# A nanobody against a Pseudoalteromonas DUF2384 protein

## The surface under the binder

The binder covers a mostly helical face of a DUF2384 domain-containing protein from an unclassified Pseudoalteromonas. Isoleucine and leucine side chains form a hydrophobic patch there, with charged residues around it.

The target sequence, which may be one domain of the protein: MSGIDTSNEIIPFDKKKNIILRTFFNIMDSWYISPTNQVSLLGFECIEDLIELKQPTMTSLTPDTLIRISYILGIYKGLGELFPTREQSDTWIHRPNQAFNGISAIEYMSQGTEVHLQKVREYIDAQKNI

The starting binder, a nanobody of 119 residues: EVQLLESGGGLVQPGGSLRLSCAASGRTFHPFFTAWFRQAPGKERELVSEIFADIIIMYADSVKGRFTISRDNSKNTLYLQMNSLKPEDTAVYYCNAEDWYNGRKNDYWGQGTLVTVSS

Modelled complex:
């Protein structure tokens, strides 16, 4: 069999979607992320997409959105493992960091594609392996 | 490339326990979804349990409280501990994972391992 079997996207049942989205937005609240930055983190073009995502009638998530959410959750978990208190882990995301050219991880992730999210996740993972 | 291989299936009496394993081989791989599915004869394949982003664990209602999913990232292995097994748990159990690699989403399935719960 050539290639990778991509035949079945089984994710977007209402319960699964709602748990994933609730967790993501709880993190956005804990990090005090503006709606504008949430749009960028999710790879959306406009605030209307974010509003629609929050509606109880939303029935699916794209693979790109799920990947971005996955990176955010992994970053949140990794920060919780690195720091002894939630206050420390939740404030880190806003502090300027030379690894991101002197801007915060949130600013860095808000500028780009999912690659920026991946790089922050990899940075956090690298800090855990010291 | 990545290959998934299930093990641990077999014949067990009702009320018994089994532990399924799913080992990943090939390149180093960091899935954002890992899951167990099952398919009983004549039925559609159904989700048993999954882990999203190593944090969010979900169970089908029919197995909640009896089955426990876990993952050992150091061994690239996904587990399903199945306790209090019932005849209706008889199925082929499949391991599934999704990752992002080389700029695309990839979806991997194991070959399945048969679990039979019978007197």
């Amino acid at each position: 069999m050539s290639g990778i079997d991509t035949s079945n996207e089984i994710i977007p049942f209402d319960k699964k979607k709602n748990i994933i989205l609730r967790t993501f937005f709880n993190i956005m609240d804990s990090w005090y992320i503006s709606p504008t930055n949430q749009v960028s983190l999710l790879g959306f073009e406009c605030i209307e997409d974010l509003i629609e995502l929050k509606q109880p009638t939303m029935t699916s998530l794209t693979p790109d959105t799920l990947i971005r959410i996955s990176y955010i959750l992994g970053i949140y978990k990794g920060l919780g493992e690195l720091f002894p208190t939630r206050e420390q882990s939740d404030t880190w995301i806003h502090r300027p960091n030379q690894a991101f050219n002197g801007i915060s991880a949130i600013e860095y992730m808000s500028q780009g594609t999912e690659v920026h999210l991946q790089k922050v996740r990899e940075y956090i993972d690298a800090q855990k392996n010291i | 490339e990545v290959q998934l291989l299930e093990s641990g299936g077999g014949l067990v009496q009702p009320g018994g326990s089994l532990r399924l394993s799913c080992a990943a081989s090939g390149r180093t791989f960091h899935p954002f979804f890992t899951a167990w599915f099952r398919q009983a004869p004549g039925k559609e394949r159904e989700l048993v349990s999954e882990i999203f982003a190593d944090i969010i664990i979900m169970y089908a209602d029919s197995v909640k409280g009896r089955f426990t999913i876990s993952r050992d990232n150091s061994k690239n292995t996904l587990y399903l501990q199945m306790n209090s097994l019932k005849p209706e748990d008889t199925a082929v159990y499949y391991c599934n994972a999704e990752d992002w690699y080389n700029g695309r989403k990839n979806d991997y399935w194991g070959q399945g391992t048969l679990v039979t719960v019978s007197s």

Numbering is sequential along each chain and follows no antibody scheme. All structures and outcomes here are computed predictions, and no binding has been measured.

At the start, the binder's CDR2 makes most of the contact. Its F52 lies against target I20, L66, I69, S70 and L73, and its E50 forms a salt bridge with target K16. Binder F32 in CDR1 and W100 in CDR3 both rest on target I67. Each step makes one or two swaps in the best design so far and is compared with that design.

## The middle of CDR2 and the base of CDR3

Step 1 swaps D54->N in CDR2 and comes out behind in the prediction. The backbone of D54 hydrogen-bonds to target K77, whereas the asparagine variant has no reliable placement on the target. The two side chains are similar in size, so the lost negative charge near target K77 and R121 may be what matters.

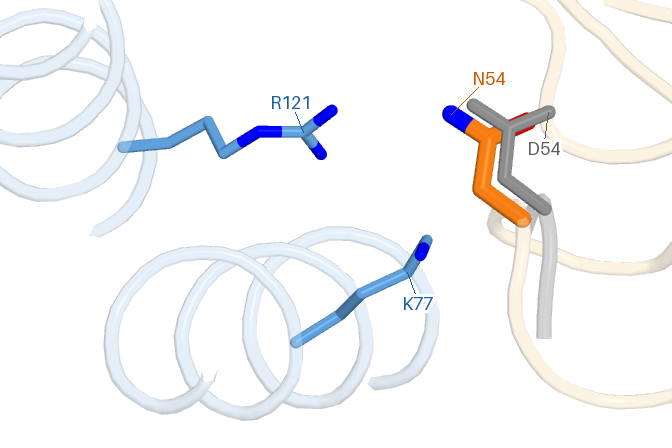
D54->N near target K77 and R121, with the old side chain in gray, the new one in orange and target residues in blue. The close-ups each come from a single predicted structure, whose polar contacts are dashed; the discussion ignores those that don't recur across predictions.

Step 2 combines A53->T with D54->Q, and the pair falls behind the starting design. Binder A53 sits against target S70 and L73, next to the bond from D54 to K77, but with both swaps the model cannot dock the binder convincingly. Added bulk at 53 or lost charge at 54 could each be responsible.

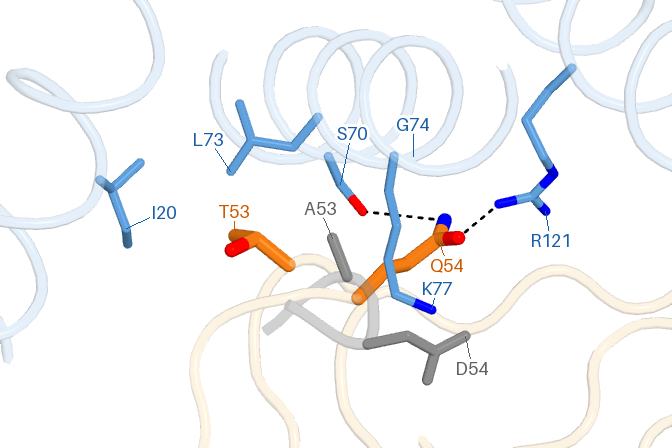
A53->T and D54->Q beside target I20, S70, L73, G74, K77 and R121.

In step 3, A53->L alone also finishes behind. The alanine's contact with target S70 and L73 gives way to an uncertain complex. Leucine might seem a natural partner for L73, but there is probably too little room between the loop and the helix.

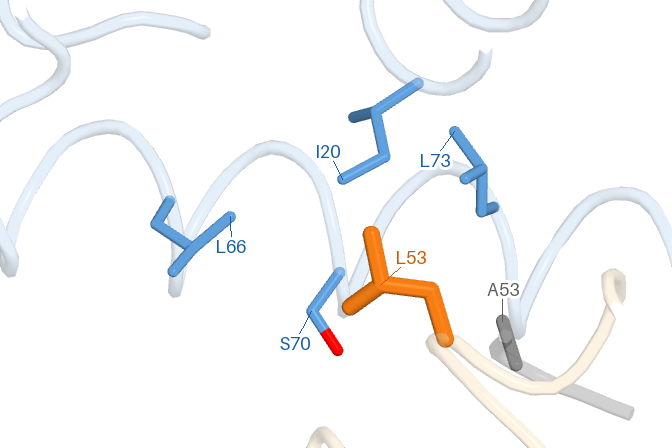
A53->L with target I20, L66, S70 and L73.

Step 4 tries E98->L in CDR3, and the prediction is about level. Neither side chain keeps a consistent contact with the target, although the binder settles somewhat differently. The swap is not kept.

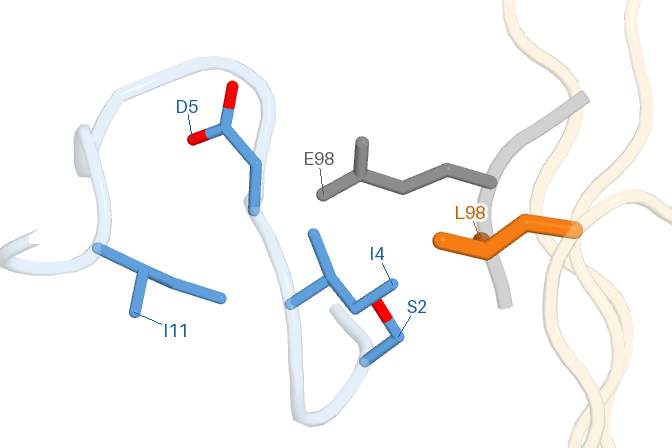
E98->L with target S2, I4, D5 and I11.

With D54->W, step 5 lands behind. The backbone bond to target K77 has no dependable counterpart, because the binder's position becomes uncertain. Tryptophan is much larger than aspartate, but like asparagine and glutamine it lacks the charge, which is the simplest explanation covering all of them.

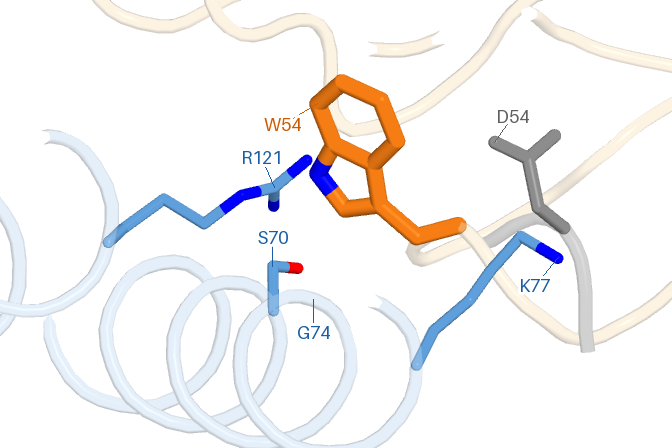
D54->W near target S70, G74, K77 and R121.

Step 6 makes the swap A53->G and comes out ahead. Where alanine presses against target S70 and L73, glycine only grazes those residues and G74. The binder repositions, and its H30 in CDR1 gains contact with target Y71. Removing the methyl group plausibly lets the loop sit closer to the helix, or bend in a way that glycine allows. G53 is carried forward.

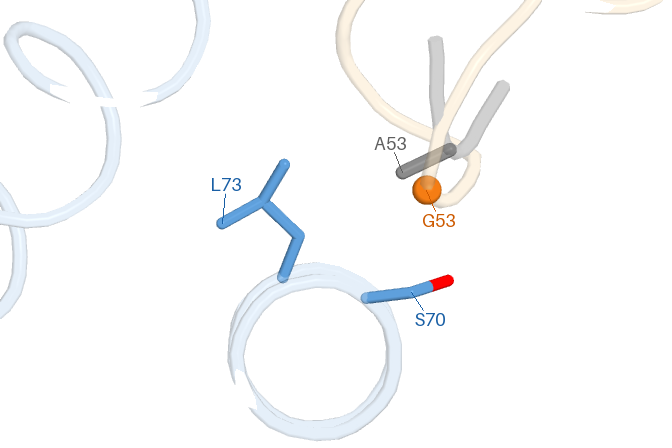
A53->G beside target S70 and L73.

Step 7, G53->S, puts the design far behind. The glycine's light contact with target S70, L73 and G74 is replaced by a complex the model cannot settle on. Together with the alanine and leucine results, this suggests that even a small side chain is in the way here.

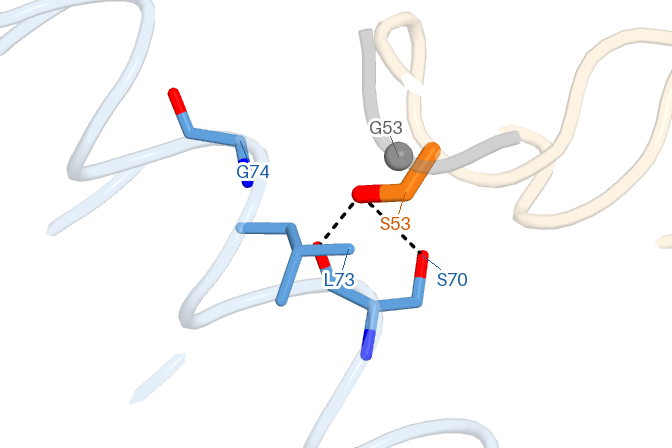
G53->S beside target S70, L73 and G74.

## CDR2 over the hydrophobic patch

Step 8 pairs I55->L with I56->V, and the prediction moves ahead. Binder L55 lies against target L73 and K77, just as the isoleucine does. The shorter V56 keeps target T23 but gives up I19, I20 and L73. Reduced contact does not explain the gain, and neither swap is tested alone. Both are carried forward.

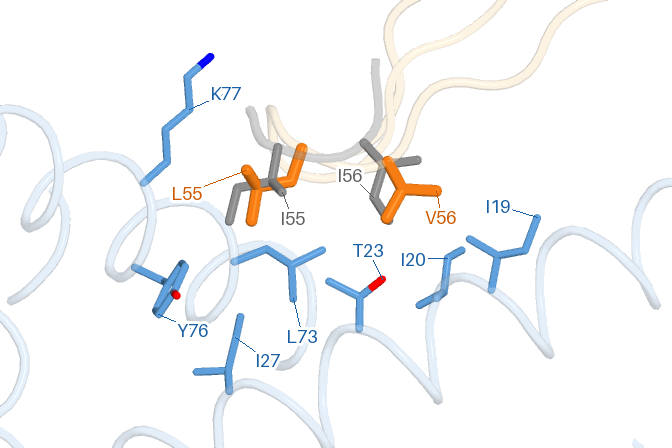
I55->L and I56->V with target I19, I20, T23, I27, L73, Y76 and K77.

F52->V, in step 9, comes out far behind. The phenylalanine ring spans target I20, L66, I69, S70 and L73, and with valine the binder has no credible docked position. Valine is hydrophobic too, but it is probably too short to fill the space between the two target helices.

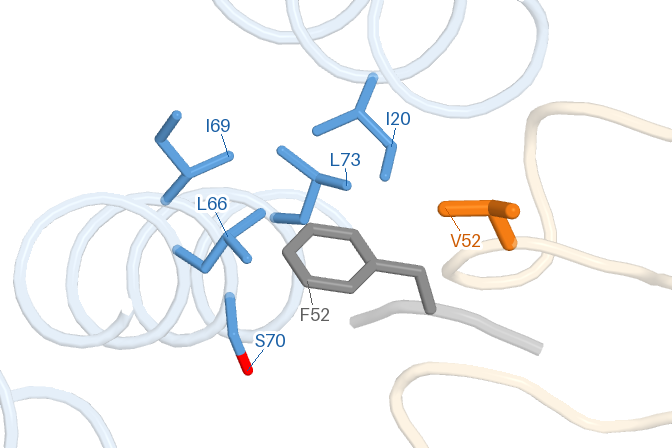
F52->V among target I20, L66, I69, S70 and L73.

## The outer loops and the patch they surround

Step 10 swaps W100->K in CDR3 and comes out far ahead in the prediction. In the best design so far, the tryptophan rests on target P63 and I67. Lysine keeps those contacts and also reaches target D64 and E114, forming salt bridges with both. It appears to suit this edge of the patch because its carbon chain can cover the nonpolar residues while its charged tip meets the acids.

The binder also adjusts its seat, so that its H30 meets target Q118, its F32 meets L66 and its F33 meets I20. These contacts may contribute to the gain. K100 is carried forward.

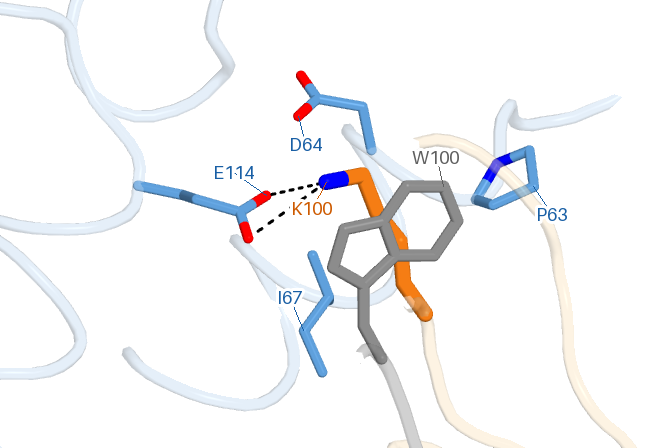
W100->K with target P63, D64, I67 and E114.

Step 11 joins T28->Y in CDR1 to F52->Y in CDR2, and the result is far behind. Position 28 has no lasting target contact with either side chain. Y52 keeps target I20, L66, S70 and L73, loses I69, and hydrogen-bonds to the backbone of L66 and S70.

As the binder moves, its D54 gains packing against target K77 and its L55 against I20. However, the backbone bonds from binder G53 to target G74 and from D54 to K77 disappear, as does the packing of binder H30 against target Q118. Accommodating the hydroxyl may pull CDR2 out of place, though an effect of Y28 cannot be excluded.

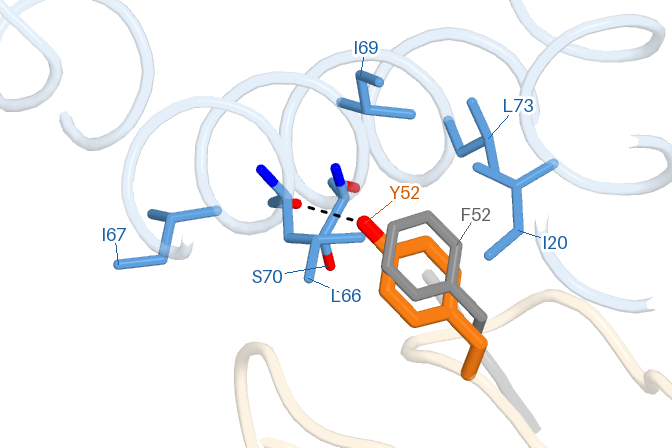
F52->Y among target I20, L66, I67, I69, S70 and L73.

In step 12, M58->F in CDR2 comes out ahead. By this stage the methionine touches target I11 and K16, and phenylalanine keeps both while adding I19. The broad ring likely covers the isoleucines and the carbon chain of the lysine more fully. F58 is carried forward.

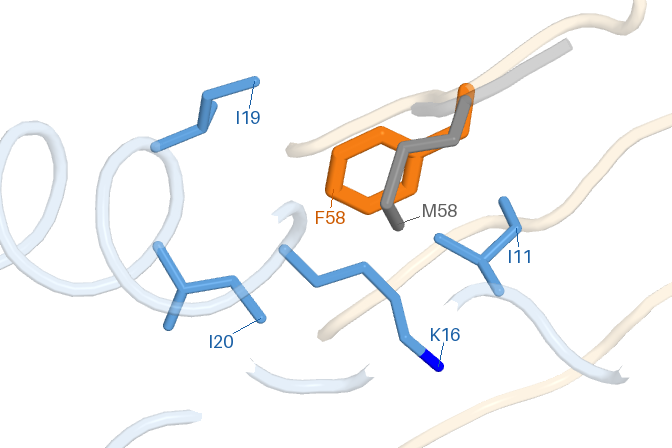
M58->F with target I11, K16, I19 and I20.

Step 13, R104->S in CDR3, drops far behind. The arginine only brushes target P63, and serine makes no regular contact. In the altered complex, binder V56 gains target I20, while binder L55 loses K77 and binder K105 loses P63. So slight a direct contact hardly explains so large an effect. R104 may instead support the shape of CDR3, or supply useful charge near the target's acidic edge.

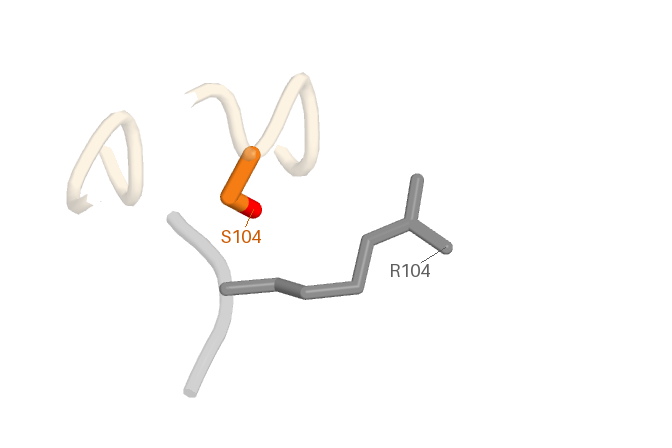
R104->S with the old binder overlaid on the new pose and no target residue near enough to be drawn.

F58->I leaves step 14 far behind. Isoleucine retains target I11 and I19 but loses K16. The binder shifts and its V56 picks up target I20, while its H30 no longer lies against Q118 and its K100 loses both packing and salt bridge with D64. Methionine and phenylalanine both reach K16, so the shorter, branched isoleucine may change how the whole binder sits.

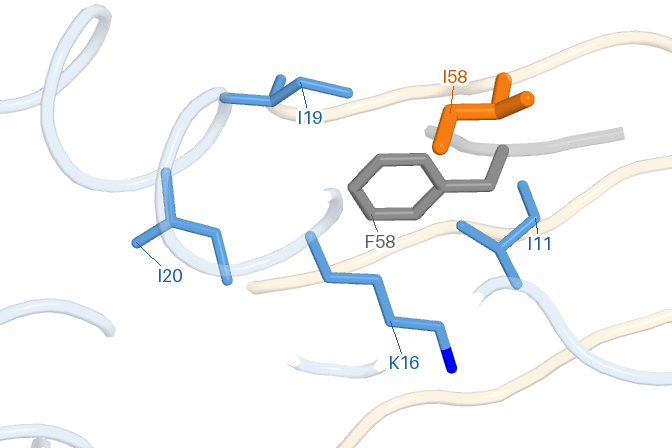
F58->I with target I11, K16, I19 and I20.

Step 15 tests K100->N and comes out behind. Asparagine still touches target P63 and I67 and hydrogen-bonds to E114, but it misses D64 and, being neutral, forms no salt bridge. Since tryptophan also trails lysine, positive charge with sufficient reach looks like the useful property.

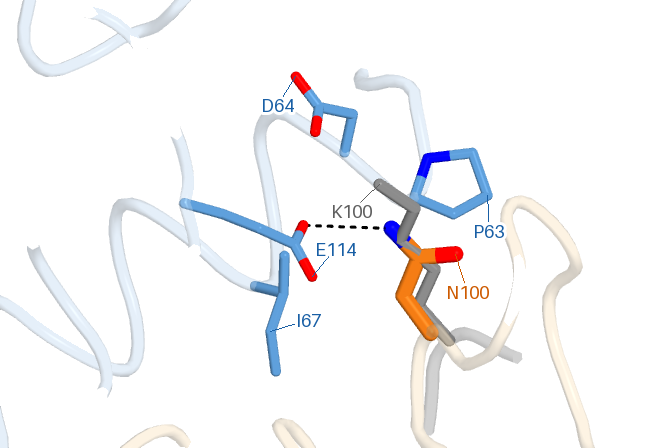
K100->N with target P63, D64, I67 and E114.

## What this target wants from a binder

The best design overall comes from step 12 and carries A53->G, I55->L, I56->V, M58->F and W100->K. It comes out far ahead of the start, and its interface is predicted with confidence.

Its sequence: EVQLLESGGGLVQPGGSLRLSCAASGRTFHPFFTAWFRQAPGKERELVSEIFGDLVIFYADSVKGRFTISRDNSKNTLYLQMNSLKPEDTAVYYCNAEDKYNGRKNDYWGQGTLVTVSS

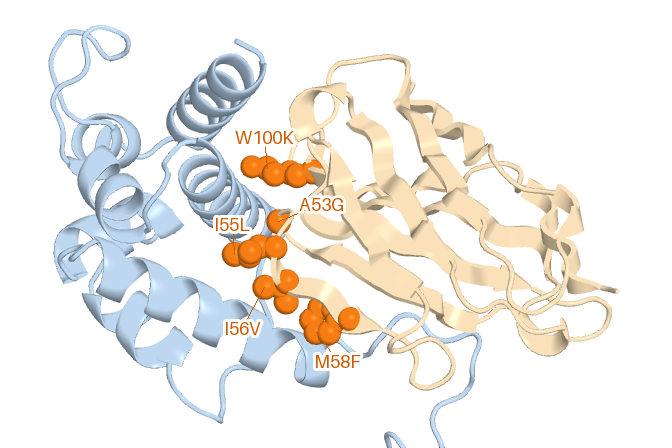
The whole final complex, with the target in pale blue, the binder in pale orange and side chains that differ from the start as orange spheres.

Over the hydrophobic patch, the predictions favor phenylalanine at binder position 52, between target I20 and the helix running from L66 to L73. They favor another at 58, across target I11, K16 and I19. Binder L55 and V56 work as a pair beside these rings. Against target G74 and K77, the preference is for glycine at 53 and aspartate at 54, which both form backbone hydrogen bonds.

At the acidic edge, the predictions favor lysine at 100, reaching target D64 and E114, and keeping arginine at 104. Other modelled contacts are untested by swaps. Binder E50 pairs with target K16, binder F32 and F33 cover hydrophobic residues, and binder K105 rests on P63. Binder H30 hydrogen-bonds to target Q118 and R121, and framework N73 to R121 and D125.

The predictions argue against a side chain at 53, neutral replacements at 54, 100 or 104, and short branched residues at 52 or 58. Tyrosine at 52 is suspect, though it is tested only alongside another swap. Any new swap is worth checking across the whole interface, since some here gain a local contact while contacts elsewhere are lost.